Target, YwbE family protein: MERNMKMTAVPERNEIEIGMTVWVVQKQDQRSGNLTEGVVKKILTKASFHPHGIKVMLESGVVGRVKEIKR

Starting antibody Fv, with heavy (H:) and light (L:) chains each numbered sequentially: VH: QVQLQQSGPRLVRPSQTLSLTCAISGDSVSNTFFWWSWIRQSPSRGLEWLGRTYYNPNGYNDYAVSVKSRITVNPDTSRNQFTLQLNSVTPEDTALYYCARLNFGNVGSFGFYFDYWGQGTLVTVSS VL: QSALTQPASVSGSPGQSITISCTGTSSDVDDDDFVNWYQQHPDKAPKVLLYEDSKRASGVSSRFSGSKSGNTASLTISGLQAEDQADYHCSSEIFGIITVFGGGTKLTVL

Folding the sequences together gives this model.
């Protein structure tokens, strides 16, 4: 049985809370896919889902789209 | 009541550094729910955001690409103010300069907006 | 050119409704970036009217309303009054960190 390799499911807004550690892609890193780790300070996407990820501001002041929540 | 009071020279010679100060009352420059910004206005370019400071021990700031090589914005917690320094000015830097507070909003809001503005300082760059 | 485009001027008579547009023209403007609106009377600093596309700031009359469809935001002023004669600026926070302003719209009340 072959498993479907879906690799682009980004977290929805309701999975993200202020104070969580996440990995984001900044605008300048969208082509490279480079990730920046940080703690969520503010959620900037009002919609429940965005195909490129929910936009957040990190406590560092970095803004990017969440690709993964760090467990 | 939050108030932003600007001070600084009105005439600056070309090649010199333009320096302005924004004094804050009714809030703190170290309040992490706000960013402290400089905006200028001229007839030819309208309102133009220059940069902001965010109180952070690591000193992170964001600047407009058009002035990034010449600008510094610094918070001063001891005097509860923040400053603008714009180096190597030319007559094209002649404008009405505003300081403004960028409001993050409360829990449940998603956007930012400038809720308080200084009174404005008209700076002329001329020999 | 600004990443946000506004008409240079609009006019209306007392009691009419008018709409001022603000269109994102740069590839840097994301579909989930918000638009704010500021009113500026002569010799005064701008004052926020609307934020987050359509939310009114404290003390702003319900005659001011906002909407956004696609890459175009709109400010509508109903029941136009003489004191509404002012400059109107839209703005957006690109990436939540860079503020851009539209070129401004002069509203004349005739």
């Amino acid at each position: 049985m072959e498993r479907n390799m879906k690799m682009t499911a980004v977290p929805e807004r309701n999975e993200i809370e202020i104070g969580m550690t996440v990995w984001v892609v900044q605008k300048q890193d969208q082509r490279s896919g480079n990730l920046t780790e940080g703690v969520v300070k503010k959620i900037l996407t009002k919609a429940s889902f965005h195909p490129h990820g929910i936009k957040v501001m990190l406590e560092s002041g970095v803004v990017g789209r969440v690709k993964e929540i760090k467990r | 009541q939050v108030q932003l009071q600007q001070s600084g020279p009105r005439l600056v010679r070309p090649s010199q550094t333009l320096s302005l100060t924004c004094a804050i009352s009714g809030d703190s420059v170290s309040n992490t729910f706000f960013w402290w910004s400089w905006i200028r206005q001229s007839p030819s370019r309208g309102l133009e955001w220059l940069g902001r400071t965010y109180y952070n021990p690591n000193g992170y700031n964001d600047y407009a690409v058009s002035v990034k090589s010449r600008i510094t914005v610094n918070p001063d917690t001891s005097r509860n103010q923040f400053t603008l320094q714009l180096n190597s000015v030319t007559p094209e830097d002649t404008a009405l300069y505003y300081c403004a507070r960028l409001n993050f909003g409360n829990v449940g809001s998603f956007g930012f907006y400038f809720d308080y503005w200084g009174q404005g300082t008209l700076v002329t760059v001329s020999s | 050119q600004s990443a946000l485009t506004q008409p240079a001027s609009v006019s209306g008579s007392p009691g009419q409704s008018i709409t001022i547009s603000c269109t994102g023209t740069s590839s840097d403007v994301d579909d989930d970036d918000f638009v704010n609106w500021y009113q500026q009377h002569p010799d005064k600093a701008p004052k926020v009217l609307l934020y987050e596309d359509s939310k009114r700031a404290s003390g702003v009359s319900s005659r001011f309303s906002g909407s956004k469809s696609g890459n175009t935001a709109s400010l509508t002023i109903s029941g136009l009054q003489a004191e509404d004669q002012a400059d109107y600026h839209c703005s957006s926070e690109i990436f939540g960190i860079i503020t851009v302003f539209g070129g401004g719209t002069k509203l004349t009340v005739l």

All structures and binding effects here are computed predictions, not experimental measurements.

## Candidate 1: H:S30T

With H:S30T in place, the binder is predicted to bind the target better. Neither serine nor threonine at this CDR-H1 position holds a lasting contact with the target. In CDR-H2, however, H:Y54 gains a hydrogen bond to the backbone of target E59 and packs against target S60 and G61. The branched threonine may act indirectly by adjusting the loops. This candidate becomes the reference, the design on which further mutations are made and judged.

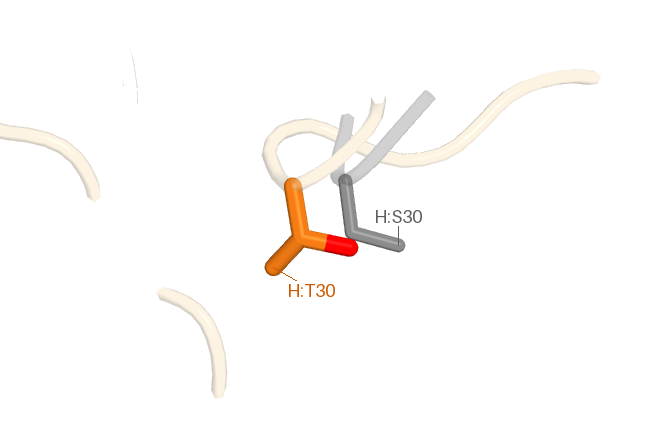
H:S30T, with the old side chain in gray and the new in orange; target residues, otherwise blue, are too distant to be drawn. Only one of the repeated predictions is pictured each time, with dashes for its possible hydrogen bonds; the discussion ignores those that don't recur across predictions.

## Candidate 2: H:T32S

Per the model, H:T32S probably lowers affinity for the target. In CDR-H1, threonine hydrogen-bonds to target K41 through both backbone and side chain, whereas serine only grazes it. H:S109 also loses a hydrogen bond to target K42, though the L:D28 backbone gains one to target K27. Serine keeps the hydroxyl, so threonine's methyl group may help orient it. The reference is unchanged.

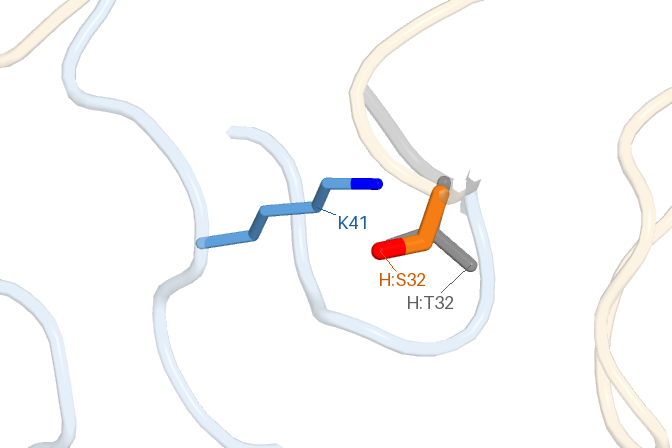
H:T32S beside target K41.

## Candidate 3: H:Y54N

All told, the H:Y54N variant is predicted to bind far more weakly. The tyrosine lies against target S60 and G61 and hydrogen-bonds to the target E59 backbone, while asparagine makes no stable contact. Its amide can form hydrogen bonds but is presumably too short to replace the ring. Tyrosine stays.

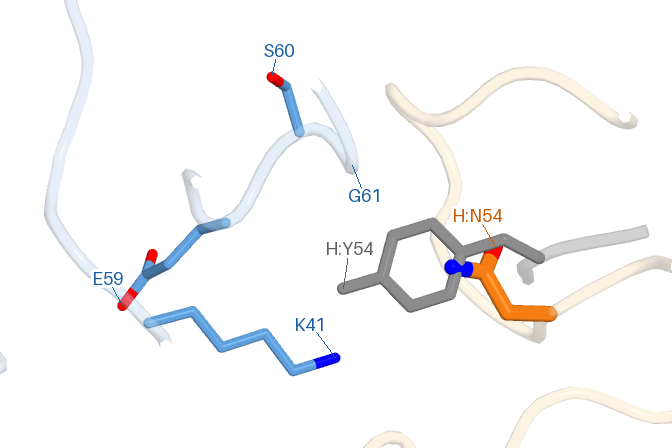
H:Y54N with target K41, E59, S60 and G61.

## Candidate 4: H:Y54T

Under H:Y54T, the computed affinity moves downward. Threonine likewise gives up the contacts with target E59, S60 and G61, suggesting that a hydroxyl is of little use without the ring's reach. The contacts do not explain why it costs less than asparagine. The mutation is dropped.

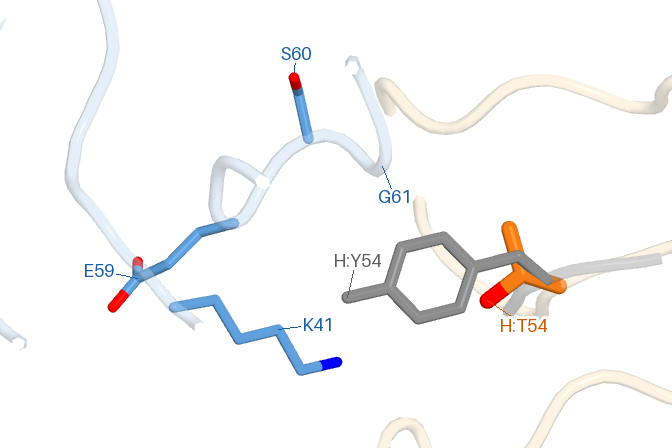
H:Y54T with target K41, E59, S60 and G61.

## Candidate 5: L:F95I

Adding L:F95I is expected to make binding weaker. Both residues pack against target K27 from CDR-L3, but with isoleucine, H:Y54 no longer rests on target S60. A flat ring may cover the lysine's aliphatic stem better than a branched chain does. The reference keeps phenylalanine.

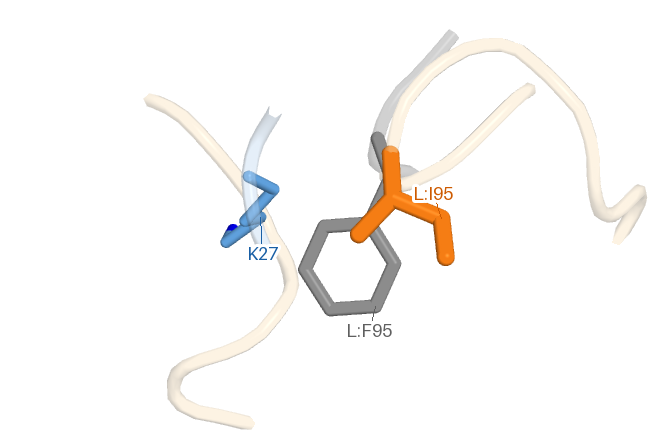
L:F95I beside target K27.

## Candidate 6: H:F110Q

With H:F110Q in place, predicted binding is far worse. This CDR-H3 phenylalanine nestles against target R13, I43, L44, T45 and K46. The glutamine variant cannot be placed reliably on the target, so its contacts are unknown. A flexible, polar amide is probably a poor substitute for that broad nonpolar surface. The reference stands.

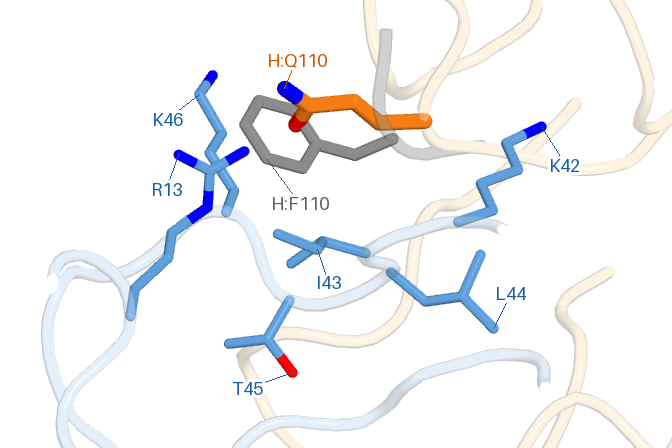
H:F110Q with target R13 and K42 through K46.

## Candidate 7: L:F95D

Per the model, L:F95D probably lowers affinity sharply. The ring that lies against target K27 is gone, and no dependable binding arrangement emerges. Although aspartate might seem a natural partner for lysine, this position appears to need nonpolar bulk, which isoleucine partly supplies and aspartate lacks. The mutation is not kept.

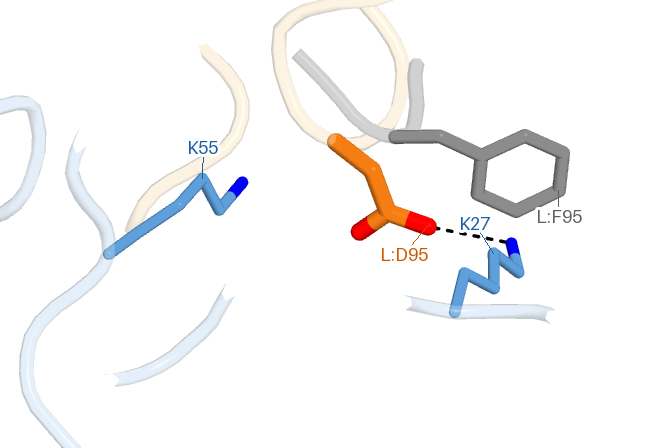
L:F95D with target K27 and K55.

## Candidate 8: H:F33E

All told, the H:F33E variant is predicted to bind about as well as the reference. The CDR-H1 phenylalanine only brushes target K41, and glutamate forms no persistent contact despite its complementary charge. Little seems to be lost or gained, and the reference stays as it is.

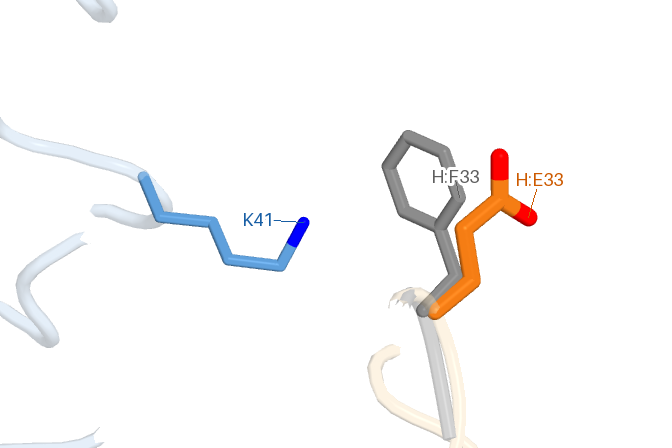
H:F33E near target K41.

## Candidate 9: H:N56S

Adding H:N56S is expected to make binding tighter. In CDR-H2, asparagine hydrogen-bonds to the backbone of target S60, while serine only skims that residue. Elsewhere, H:Y54 gains packing with target M57 and E59, and L:F95 with target K55, although L:D30 loses its salt bridge to target K27. The smaller side chain may let the aromatic residues settle closer. H:N56S joins H:S30T in the reference.

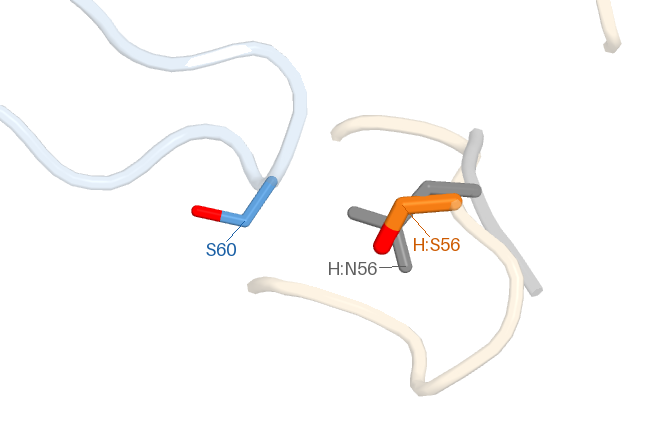
H:N56S beside target S60.

## Candidate 10: H:F104W

Under H:F104W, the modelled affinity falls steeply. In CDR-H3, the phenylalanine packs against target K41, K42 and M57, and its backbone hydrogen-bonds to K42. With tryptophan, the structure of the complex is too uncertain to assign contacts. The larger ring may simply not fit, and it is not carried forward.

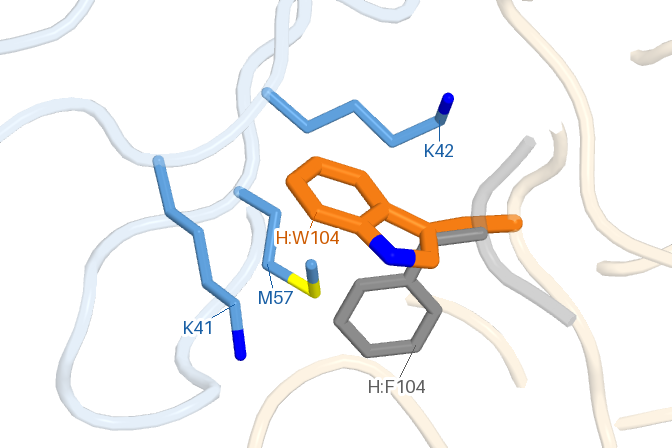
H:F104W with target K41, K42 and M57.

## Candidate 11: L:E52D

With L:E52D in place, the binder is predicted to bind better. The CDR-L2 glutamate forms a salt bridge with target K46, whereas the shorter aspartate keeps no regular contact. Packing is also lost between H:Y54 and target E59, and between H:F110 and target I43. These losses do not explain the improvement. L:E52D enters the reference.

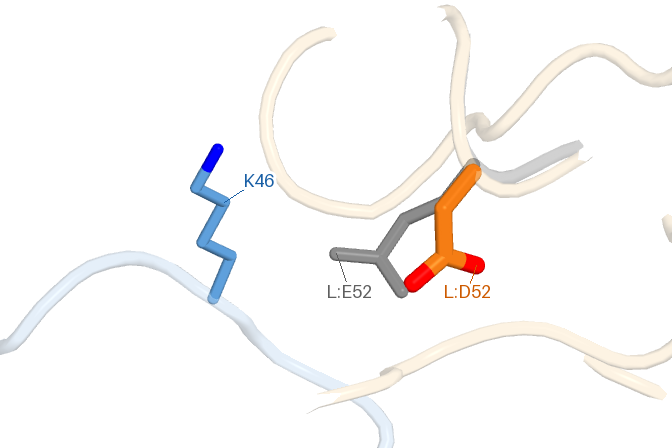
L:E52D near target K46.

## Candidate 12: H:Y54F

Per the model, H:Y54F probably reduces affinity. Phenylalanine retains the packing with target M57, S60 and G61 and adds target K41, which H:F33 no longer packs against. The hydrogen bond to the target E59 backbone disappears. Tyrosine's hydroxyl thus seems useful, whether through bonding or by positioning the ring, and the reference retains it.

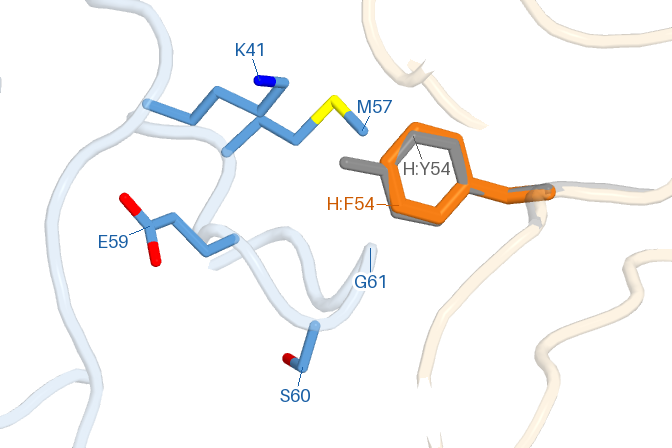
H:Y54F with target K41, M57, E59, S60 and G61.

## Candidate 13: H:F104I

All told, the H:F104I variant is predicted to bind more strongly. Isoleucine keeps the packing with target K41 and the backbone hydrogen bond to target K42, but stops packing against K42 and M57. The H:N106 backbone gains a hydrogen bond to target K42, while H:F112 loses its packing there and H:Y54 loses its bond to target E59. Given the tryptophan result, less bulk may help CDR-H3 align along the target strand. H:F104I is carried forward.

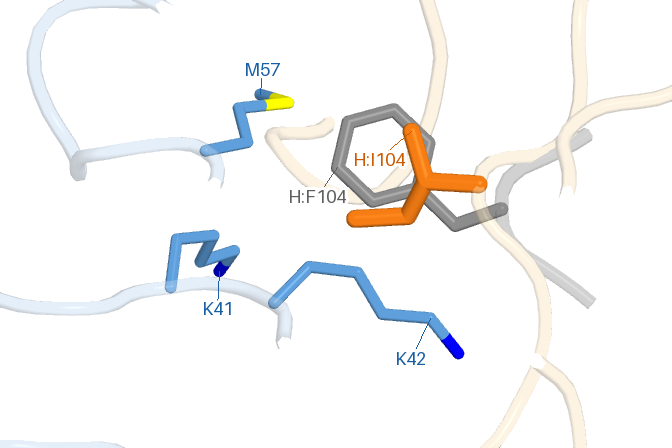
H:F104I with target K41, K42 and M57.

## Candidate 14: H:F112P

Adding H:F112P is expected to make binding much weaker. This CDR-H3 phenylalanine covers the hydrophobic target residues L44 and M57, and the proline variant yields no trustworthy placement. Proline both removes the aromatic ring and constrains the backbone, so either change could be responsible. The reference is unchanged.

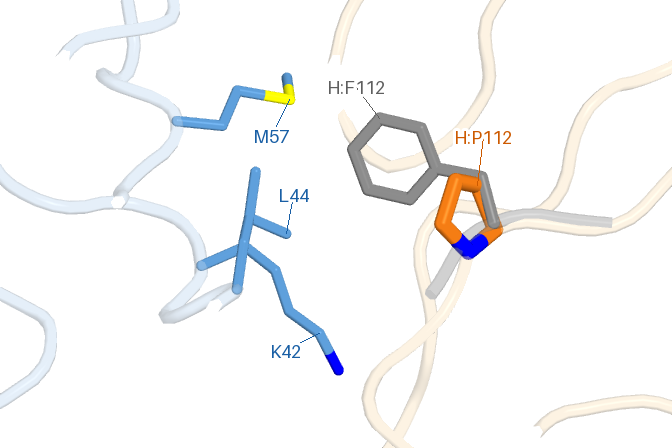
H:F112P laid onto the reference's pose, with target K42, L44 and M57.

## Candidate 15: H:Y54G

Under H:Y54G, the computed affinity drops a long way. Glycine retains none of tyrosine's packing with target M57, S60 and G61. H:S56 also loses its hydrogen bond and packing with target S60, and H:F33 its packing with target K41. New contacts from H:T32, H:I104 and H:N106, to target K41, M57 and I18 respectively, apparently cannot compensate. Tyrosine remains.

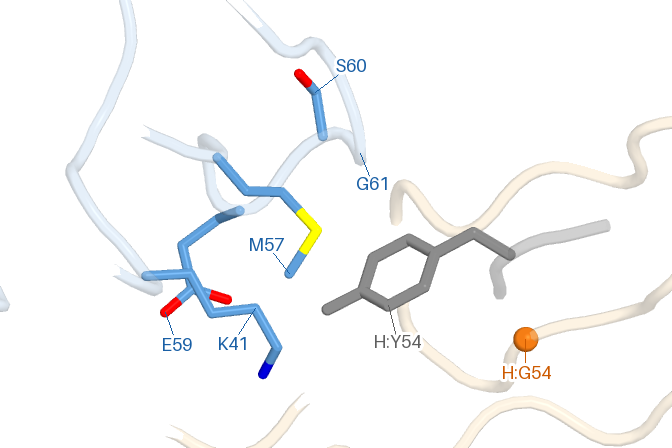
H:Y54G with target K41, M57, E59, S60 and G61.

## What the predictions favor

The best design is candidate 13, which combines H:S30T+H:N56S+H:F104I+L:E52D. It is predicted to bind far better than the starting Fv, and its interface is modelled with confidence.

Final sequence: VH: QVQLQQSGPRLVRPSQTLSLTCAISGDSVTNTFFWWSWIRQSPSRGLEWLGRTYYSPNGYNDYAVSVKSRITVNPDTSRNQFTLQLNSVTPEDTALYYCARLNIGNVGSFGFYFDYWGQGTLVTVSS VL: QSALTQPASVSGSPGQSITISCTGTSSDVDDDDFVNWYQQHPDKAPKVLLYDDSKRASGVSSRFSGSKSGNTASLTISGLQAEDQADYHCSSEIFGIITVFGGGTKLTVL

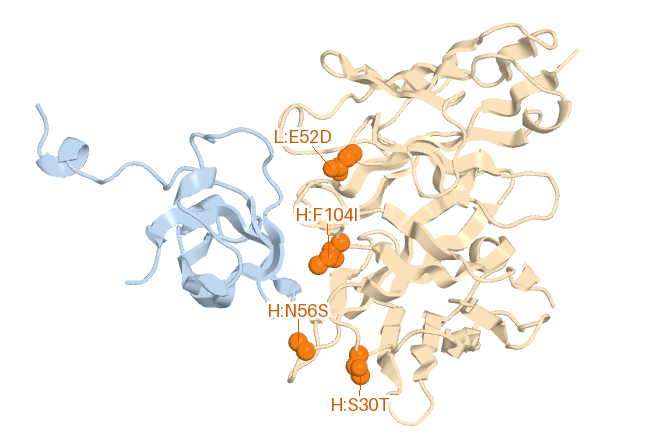
The whole final complex, with the target in pale blue, the binder in pale orange and side chains that differ from the start as orange spheres.

The predictions favor aromatic side chains at the main packing sites. Tyrosine suits H:54, against target M57, S60 and G61. Phenylalanine suits H:110 against target L44 through K46, H:112 against target L44 and M57, and L:95 against target K27, K55 and V63 through R65.

Along the target K41–K42 strand, they favor threonine at H:32 and the more compact isoleucine at H:104, with the CDR-H3 backbone hydrogen-bonding to K42. Threonine at H:30, serine at H:56 and aspartate at L:52 are also preferred, perhaps for indirect reasons, although H:S56 does bond to the target S60 backbone in the final complex. The acidic L:D32 and L:D33 pair with target R65 and K55, but no candidate tests their importance.

The changes to avoid, by these predictions, are small or polar replacements for the main packing rings, loss of the H:Y54 hydroxyl, isoleucine at L:95, tryptophan at H:104 and proline at H:112. A nearby target lysine is not reason enough to introduce an acidic residue.